User: The target is a bacterial UPF0033 domain-containing protein: MSDITPDLELDLRGLLCPMPMVKVSQNISSVPVGGVIRAIATDAGAMADIPAWAKSTGNELLQAEQVDSEYVFLVKRVK

The starting binder is an antibody Fv: VH: DVQLQESGPSLVKPSQTLSLTCSVTGDSSSSNFWSWIRKFPGNRLEYMGFVLASGTKHYNPSLKSRISITRDTSKNQYYLDLNSVTTEDTATYYCANDDDDYWGQGTLVTVSA VL: DIVLTQSPATLSVTPGNSVSLSCRASQSVRDFLHWYQQKSHESPRLLIKYASQRVSGIPSRFSGSGSGTDFTLSINSVETEDFGMYFCQQTLELPFTFGGGTKLEIK

Predicted complex (target, then binder):
Amino acid sequence: MSDITPDLELDLRGLLCPMPMVKVSQNISSVPVGGVIRAIATDAGAMADIPAWAKSTGNELLQAEQVDSEYVFLVKRVK
Amino acid sequence: DVQLQESGPSLVKPSQTLSLTCSVTGDSSSSNFWSWIRKFPGNRLEYMGFVLASGTKHYNPSLKSRISITRDTSKNQYYLDLNSVTTEDTATYYCANDDDDYWGQGTLVTVSA
Amino acid sequence: DIVLTQSPATLSVTPGNSVSLSCRASQSVRDFLHWYQQKSHESPRLLIKYASQRVSGIPSRFSGSGSGTDFTLSINSVETEDFGMYFCQQTLELPFTFGGGTKLEIK
């Protein structure tokens, strides 16, 4: 797996759809262009919402992975 | 910098549909969480709903079937439609983005016979 | 819906003094509580996000504290430009809701 150091970590556990994606969207401008957010969620809807958000907004999804009951995302701010 | 500007009628008759446009200009940082908020006389704020870049939408249940928020990505515009208005819908309407640093200046809509 | 109760409704202060504004939630909102300022004839301005995180460009005299149900916005050494309305907002549960506001006015 990639050994990427995030610029911002978001603990989104316990948040329900669509809130994990909303929080990622609200924080993406807080990292520099090329910067990375790591987000951890427990709602399965995040596995649909966050990738779709990244694609439609032109940000890069570096990783979306399920580990047990948690979903871990690495998102890179593109521009 | 992002700039938001509401446009639409300032006076609407009861039972009509209130339609507003939010035009977005300037350098967006890829944030596409766009919302409508209104402020009633007496300084009460109500979050009306939002649309996300993915197309996901949420409407305040208090507005249910009366509200529609839509997006035209090719024009960088967002729209609010509120059906069957009454005088209780008189308010200043704001559009805002998810950075919360960017609000439109607001547009007063009066609902009056 | 989560109800946010702000107190006091009006707070009169002499410039230079410090004040605290209260926001109480009807159920836990964790740290998903934000503070806005709205001056006359202006749009709301975000001051504090997630209970305690001051937004870039906001003067250091503004600070936020609290979690769960009890939150405080503190303004050290109030300046004349600080007078206006202050609102709290929760974003833990939809629909997002605002408090009723506190008017900060000159004594």

How does it sit on the target?

Model: On the heavy chain (HC), Asn32 rests against target Thr57, Phe33 against Val22 and Gln26, Phe50 against Pro18, and Leu52 against Met21. On the light chain (LC), Phe32 covers target Leu15 and Lys23, Phe96 meets Met19, and Arg30 and Tyr50 supply hydrogen bonds.

All structures and outcomes here are computed predictions, unconfirmed by experiment. Numbering runs sequentially along each chain, and each round modifies the template, the best design so far.

User: HC Ser28 has no stable contact, and HC Phe50 meets target Pro18. Would HC S28W+F50M make the complex more or less stable?

Model: Less stable, by prediction. HC Trp28 finds no lasting partner, HC Met50 still meets target Pro18, and HC Phe33 adds target Met21. These contacts don't explain the drop.

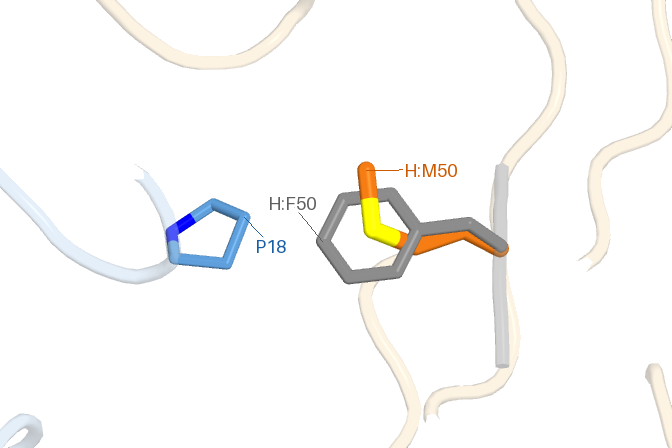
HC F50M beside target Pro18, with the old side chain gray, the new one orange and target residues blue. Each close-up shows one of several predicted models, with close polar atoms joined by dashes; the discussion ignores those that don't recur across predictions.

User: HC Phe33 covers target Val22 and Gln26, while LC Arg30 bonds to target Arg13's backbone. Does HC F33Y + LC R30Y leave binding unchanged?

Model: No, predicted binding falls sharply. No reliable pose emerges, and either tyrosine could be responsible.

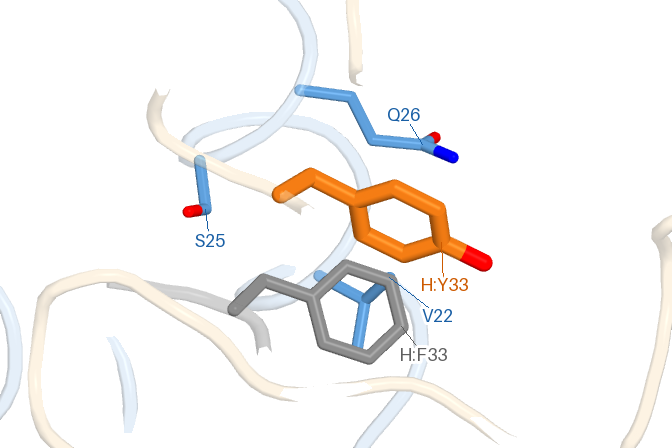
HC F33Y with target Val22, Ser25 and Gln26.

User: Suppose that same phenylalanine gets HC F33L alone. Is that an upgrade?

Model: No, more of a wash in the prediction. HC Leu33 keeps target Gln26 but loses Val22, suggesting the ring is dispensable.

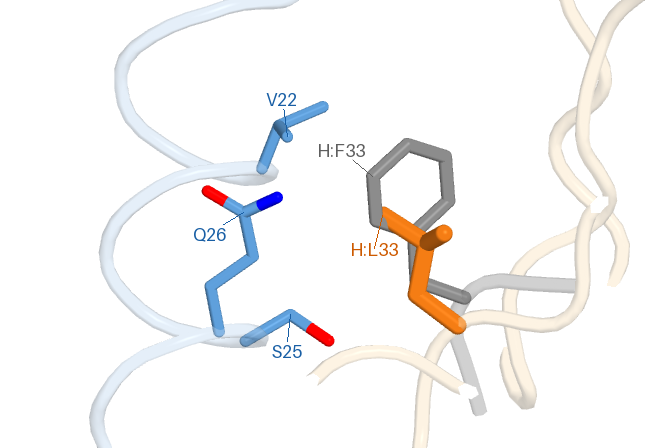
HC F33L with target Val22, Ser25 and Gln26.

User: If LC R30K replaces the arginine bonded to target Arg13, is the complex more or less stable?

Model: Less stable as modelled, with an uncertain pose. Lysine keeps the charge, so arginine's reach or branched hydrogen-bonding group may matter.

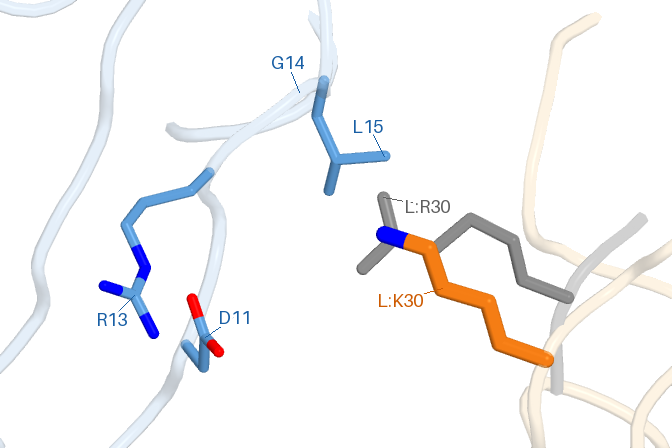
LC R30K with target Asp11, Arg13, Gly14 and Leu15.

User: HC Asn32 lies against target Thr57. Does HC N32R leave binding unchanged?

Model: Yes, predicted binding is about the same, so the template stays. HC Arg32 leaves target Thr57 and only brushes target Ser25 and Ser29, suggesting that the asparagine's contact contributes little.

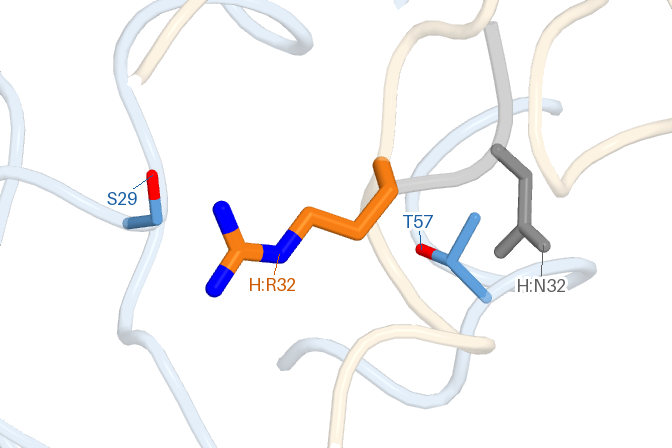
HC N32R with target Ser29 and Thr57.

User: LC R30N+T91N changes the arginine bonded to target Arg13 and a threonine grazing target Met19. Would that be an upgrade?

Model: No, a downgrade as computed. The binder cannot be placed reliably; losing the arginine again plausibly contributes.

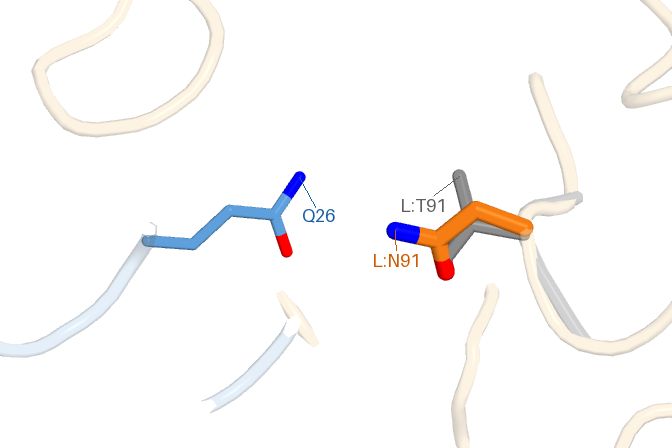
LC T91N with target Gln26.

User: LC Tyr50 leans on target Lys23 and hydrogen-bonds to Gln26. Does LC Y50F make the complex more or less stable?

Model: Less stable, by prediction, with no dependable pose. The lost hydroxyl may matter in this template.

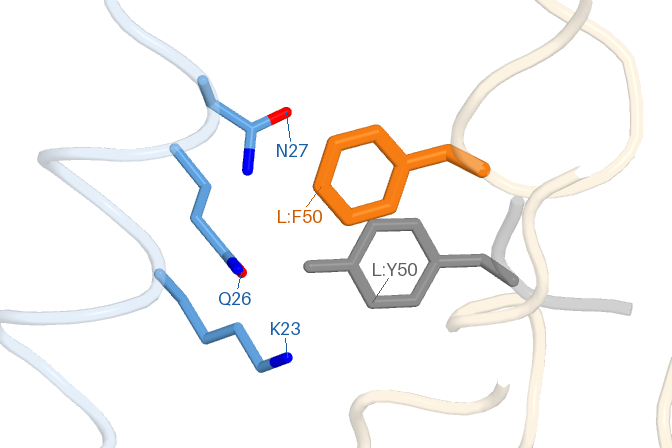
LC Y50F with target Lys23, Gln26 and Asn27.

User: HC Asn32 rests on target Thr57, and HC Ala53 grazes Ser56 and Thr57. Does HC N32D+A53N leave binding unchanged?

Model: Yes, about unchanged as modelled. HC Asp32 hydrogen-bonds to target Ser25 and Trp53, and HC Asn53 brushes Thr57. The new bonds bring no evident net benefit in this pairing.

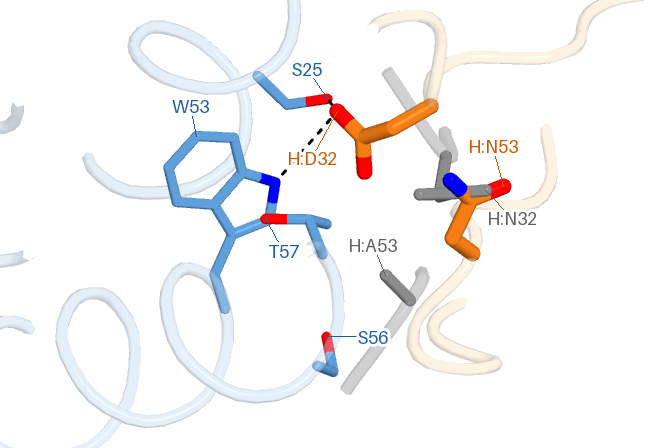
HC N32D+A53N with target Ser25, Trp53, Ser56 and Thr57.

User: HC A53N+D98E changes that alanine and an aspartate skimming target Gln26. Is it an upgrade?

Model: No, a predicted downgrade. The pose is too uncertain to show why.

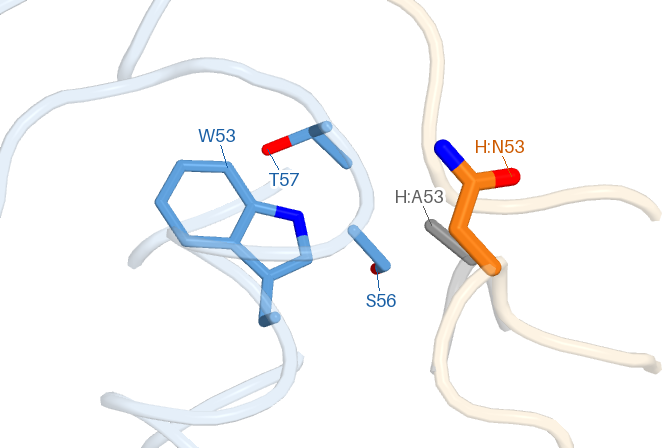
HC A53N with target Trp53, Ser56 and Thr57.

User: LC Thr91 only grazes target Met19. With LC T91D, is the complex more or less stable?

Model: More stable, by prediction, and this becomes the template. LC Asp91 forms a salt bridge and a backbone hydrogen bond with target Lys23. Pairing those charges probably outweighs LC Phe32 losing target Leu15.

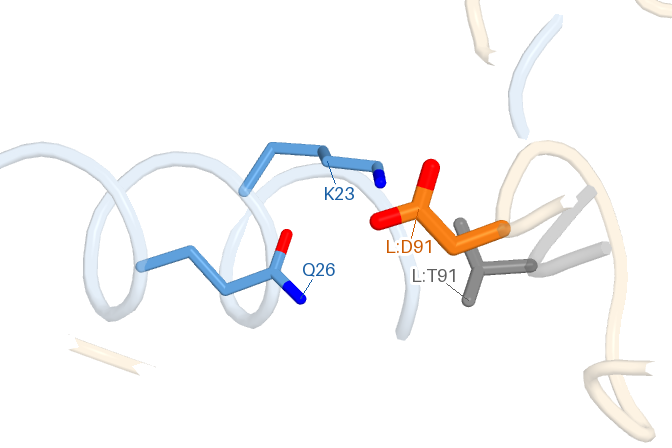
LC T91D with target Lys23 and Gln26.

User: HC Asp98 skims target Gln26, and HC Asp99 skims Ser25, Gln26 and Ser29. Does HC D98E+D99N leave binding unchanged?

Model: No, predicted binding rises, and both replacements carry forward. HC Glu98 holds no steady contact, and HC Asn99 only brushes target Gln26 and Asn27, so the contacts leave the gain unexplained.

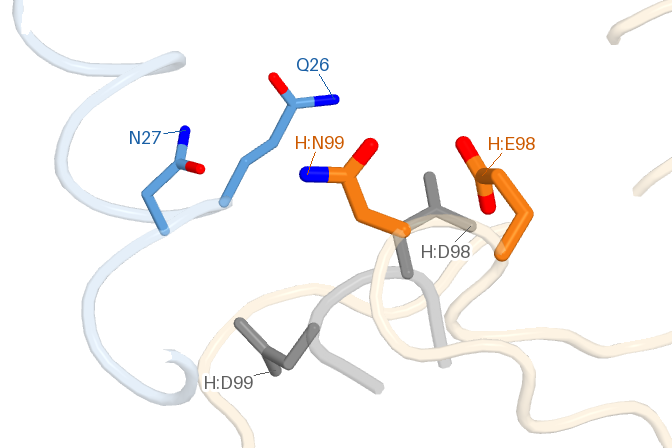
HC D98E+D99N with target Gln26 and Asn27.

User: HC Asn32 now makes a backbone hydrogen bond with target Ser25 and meets Ile28; HC Leu52 lies against target Met21 and Ser25. Is HC N32D+L52F an upgrade?

Model: Yes, a predicted upgrade and the new template. HC Asp32 bonds to target Ser25 and Trp53 and rests on Thr57. HC Phe52 spans target Met21, Val22, Ser25 and Trp53. HC Glu98 and Asn99 gain hydrogen bonds, while HC Phe50 loses target Val22. The larger ring may fill this mostly hydrophobic patch better, though neither replacement is isolated.

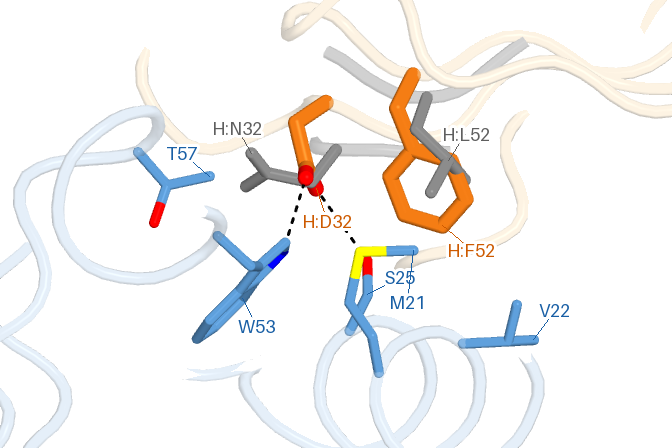
HC N32D+L52F with target Met21, Val22, Ser25, Trp53 and Thr57.

User: LC Asp91 pairs with target Lys23 and now bonds to Gln26. Does LC D91T make the complex more or less stable?

Model: Less stable as computed. LC Thr91 still hydrogen-bonds to target Lys23, but the salt bridge and Gln26 bond disappear, which likely accounts for the drop.

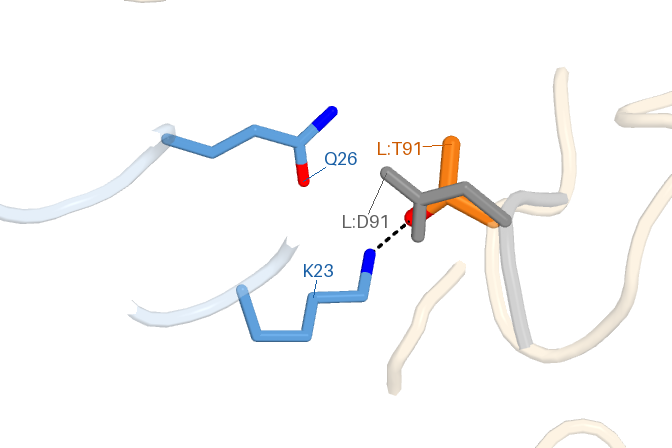
LC D91T with target Lys23 and Gln26.

User: LC Phe32 covers target Leu15 and Lys23, and LC Phe96 meets Met19. Does LC F32E+F96Y leave binding unchanged?

Model: No, predicted binding drops steeply. LC Glu32 forms a salt bridge with target Lys23 but leaves Leu15, while LC Tyr96 keeps Met19. Elsewhere, contacts with target Gln26, Asn27 and Ser30 go, and others with Pro18 and Val22 appear. Lost hydrophobic cover may contribute, but so may the added hydroxyl.

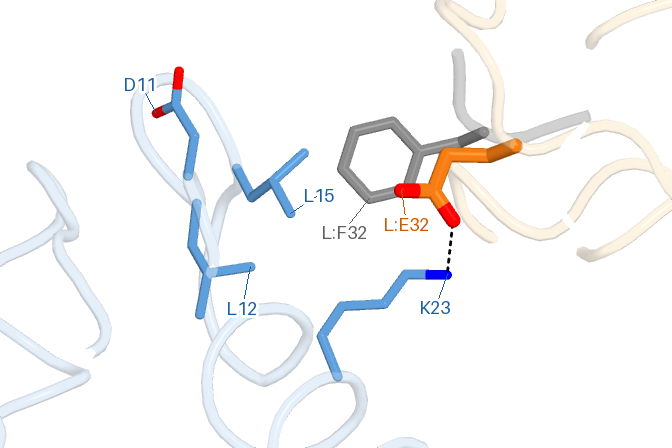
LC F32E with target Asp11, Leu12, Leu15 and Lys23.

User: HC Asp32 bonds to target Ser25 and Trp53, and LC Asp91 to Lys23 and Gln26. Is HC D32N + LC D91Y an upgrade?

Model: No, a large predicted downgrade, without a trustworthy pose. Both carboxylates go, and tyrosine may crowd the space beside target Lys23.

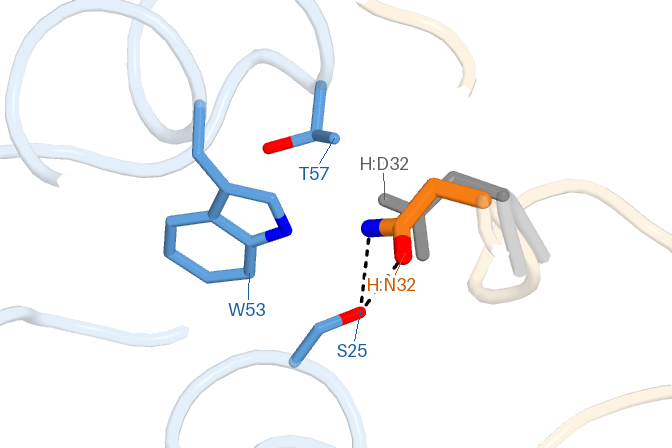
HC D32N with target Ser25, Trp53 and Thr57.

User: HC Asn99 bonds to target Ser25 and Ser29, and LC Tyr50 now to Asn27. With HC N99F + LC Y50A, is the complex more or less stable?

Model: About equally stable as modelled, so the template stays. HC Phe99 lies against target Gln26, LC Ala50 has no steady partner, and other contacts with target Gln26 and Ser30 vanish. New packing may offset the losses, or those bonds may be worth little here.

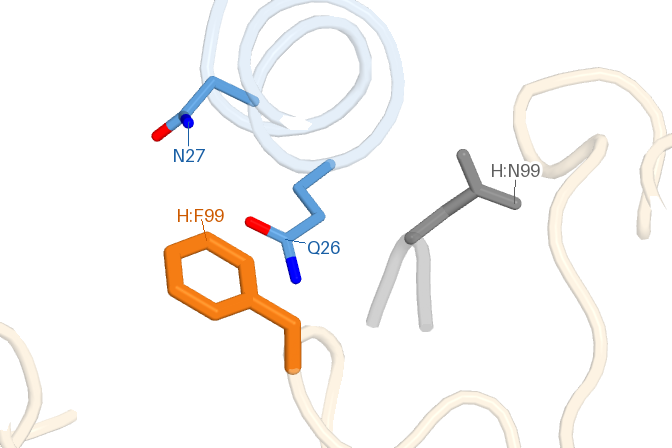
HC N99F with target Gln26 and Asn27.

User: HC Phe33 covers target Val22 and Gln26, and LC Leu92 meets Leu15. Does HC F33M + LC L92I leave binding unchanged?

Model: No, computed binding goes up, and both join the template. HC Met33 keeps target Val22, which HC Phe50 regains, while LC Ile92 grazes target Leu15 and Met19. Flexible methionine might let its neighbors settle, but the credit cannot be divided.

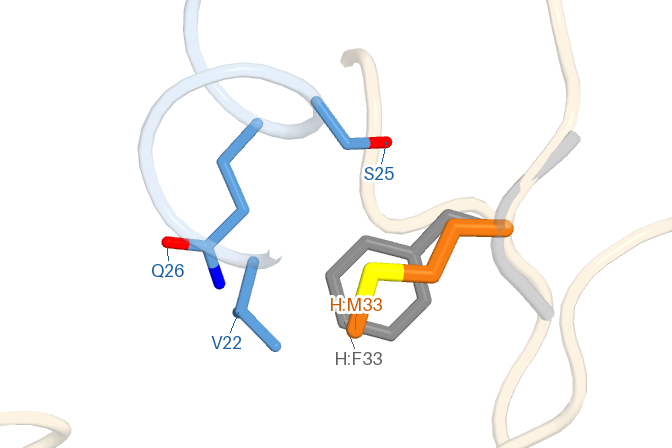
HC F33M with target Val22, Ser25 and Gln26.

User: HC Asn99 bonds to target Ser25, and LC Asp91 to Lys23 and Gln26. Is HC N99A + LC D91T an upgrade?

Model: No, a predicted wash, so neither is kept. LC Thr91 hydrogen-bonds to target Lys23, and HC Ala99 and Met33 settle against target Gln26. Since LC D91T alone hurts an earlier template, this packing may compensate for the missing salt bridge.

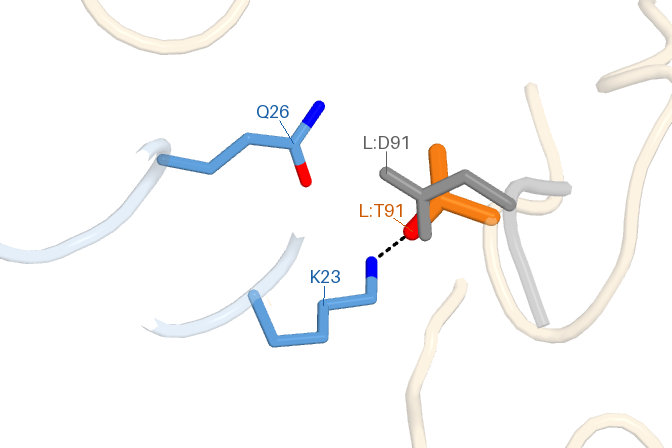
LC D91T with target Lys23 and Gln26.

User: Which design is best overall?

Model: The one carrying HC N32D+F33M+L52F+D98E+D99N and LC T91D+L92I. It is predicted to bind far better than the start, with a confidently modelled interface.

Its sequence is: VH: DVQLQESGPSLVKPSQTLSLTCSVTGDSSSSDMWSWIRKFPGNRLEYMGFVFASGTKHYNPSLKSRISITRDTSKNQYYLDLNSVTTEDTATYYCANENDDYWGQGTLVTVSA VL: DIVLTQSPATLSVTPGNSVSLSCRASQSVRDFLHWYQQKSHESPRLLIKYASQRVSGIPSRFSGSGSGTDFTLSINSVETEDFGMYFCQQDIELPFTFGGGTKLEIK

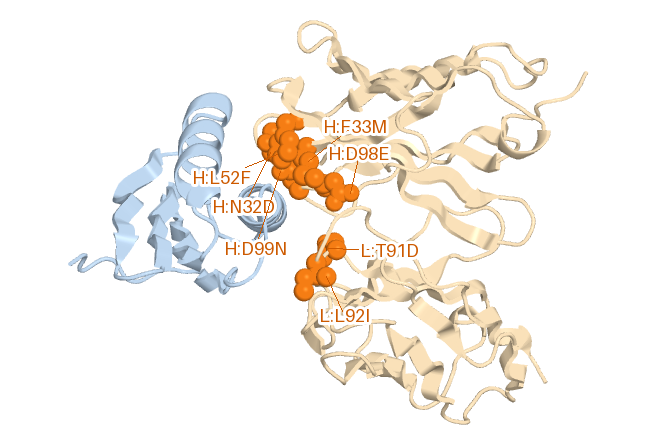
The final complex, target pale blue and binder pale orange, with side chains that differ from the start as orange spheres.

User: What does this target want from a binder?

Model: The predictions favor aspartate at LC 91, facing target Lys23, and arginine at LC 30, reaching target Asp11 and Arg13. Single replacements support both.

With less certainty about each residue's share, they favor hydrophobic cover: HC Met33, Phe50 and Phe52 around target Val22, LC Phe32 over target Leu15, and LC Leu94 and Phe96 at target Met19. Polar partners complete the interface, with HC Asp32 at target Ser25 and Trp53, and HC Glu98, Asn99 and Asp100 along target Ser25, Gln26 and Ser29, though HC 99 appears tolerant.

They disfavor replacing LC Arg30, even with lysine, and making LC D91T or, in the starting design, LC Y50F alone. The steepest predicted losses come from the pairs HC F33Y + LC R30Y, HC D32N + LC D91Y, and LC F32E+F96Y, where even a new salt bridge accompanies a much poorer result.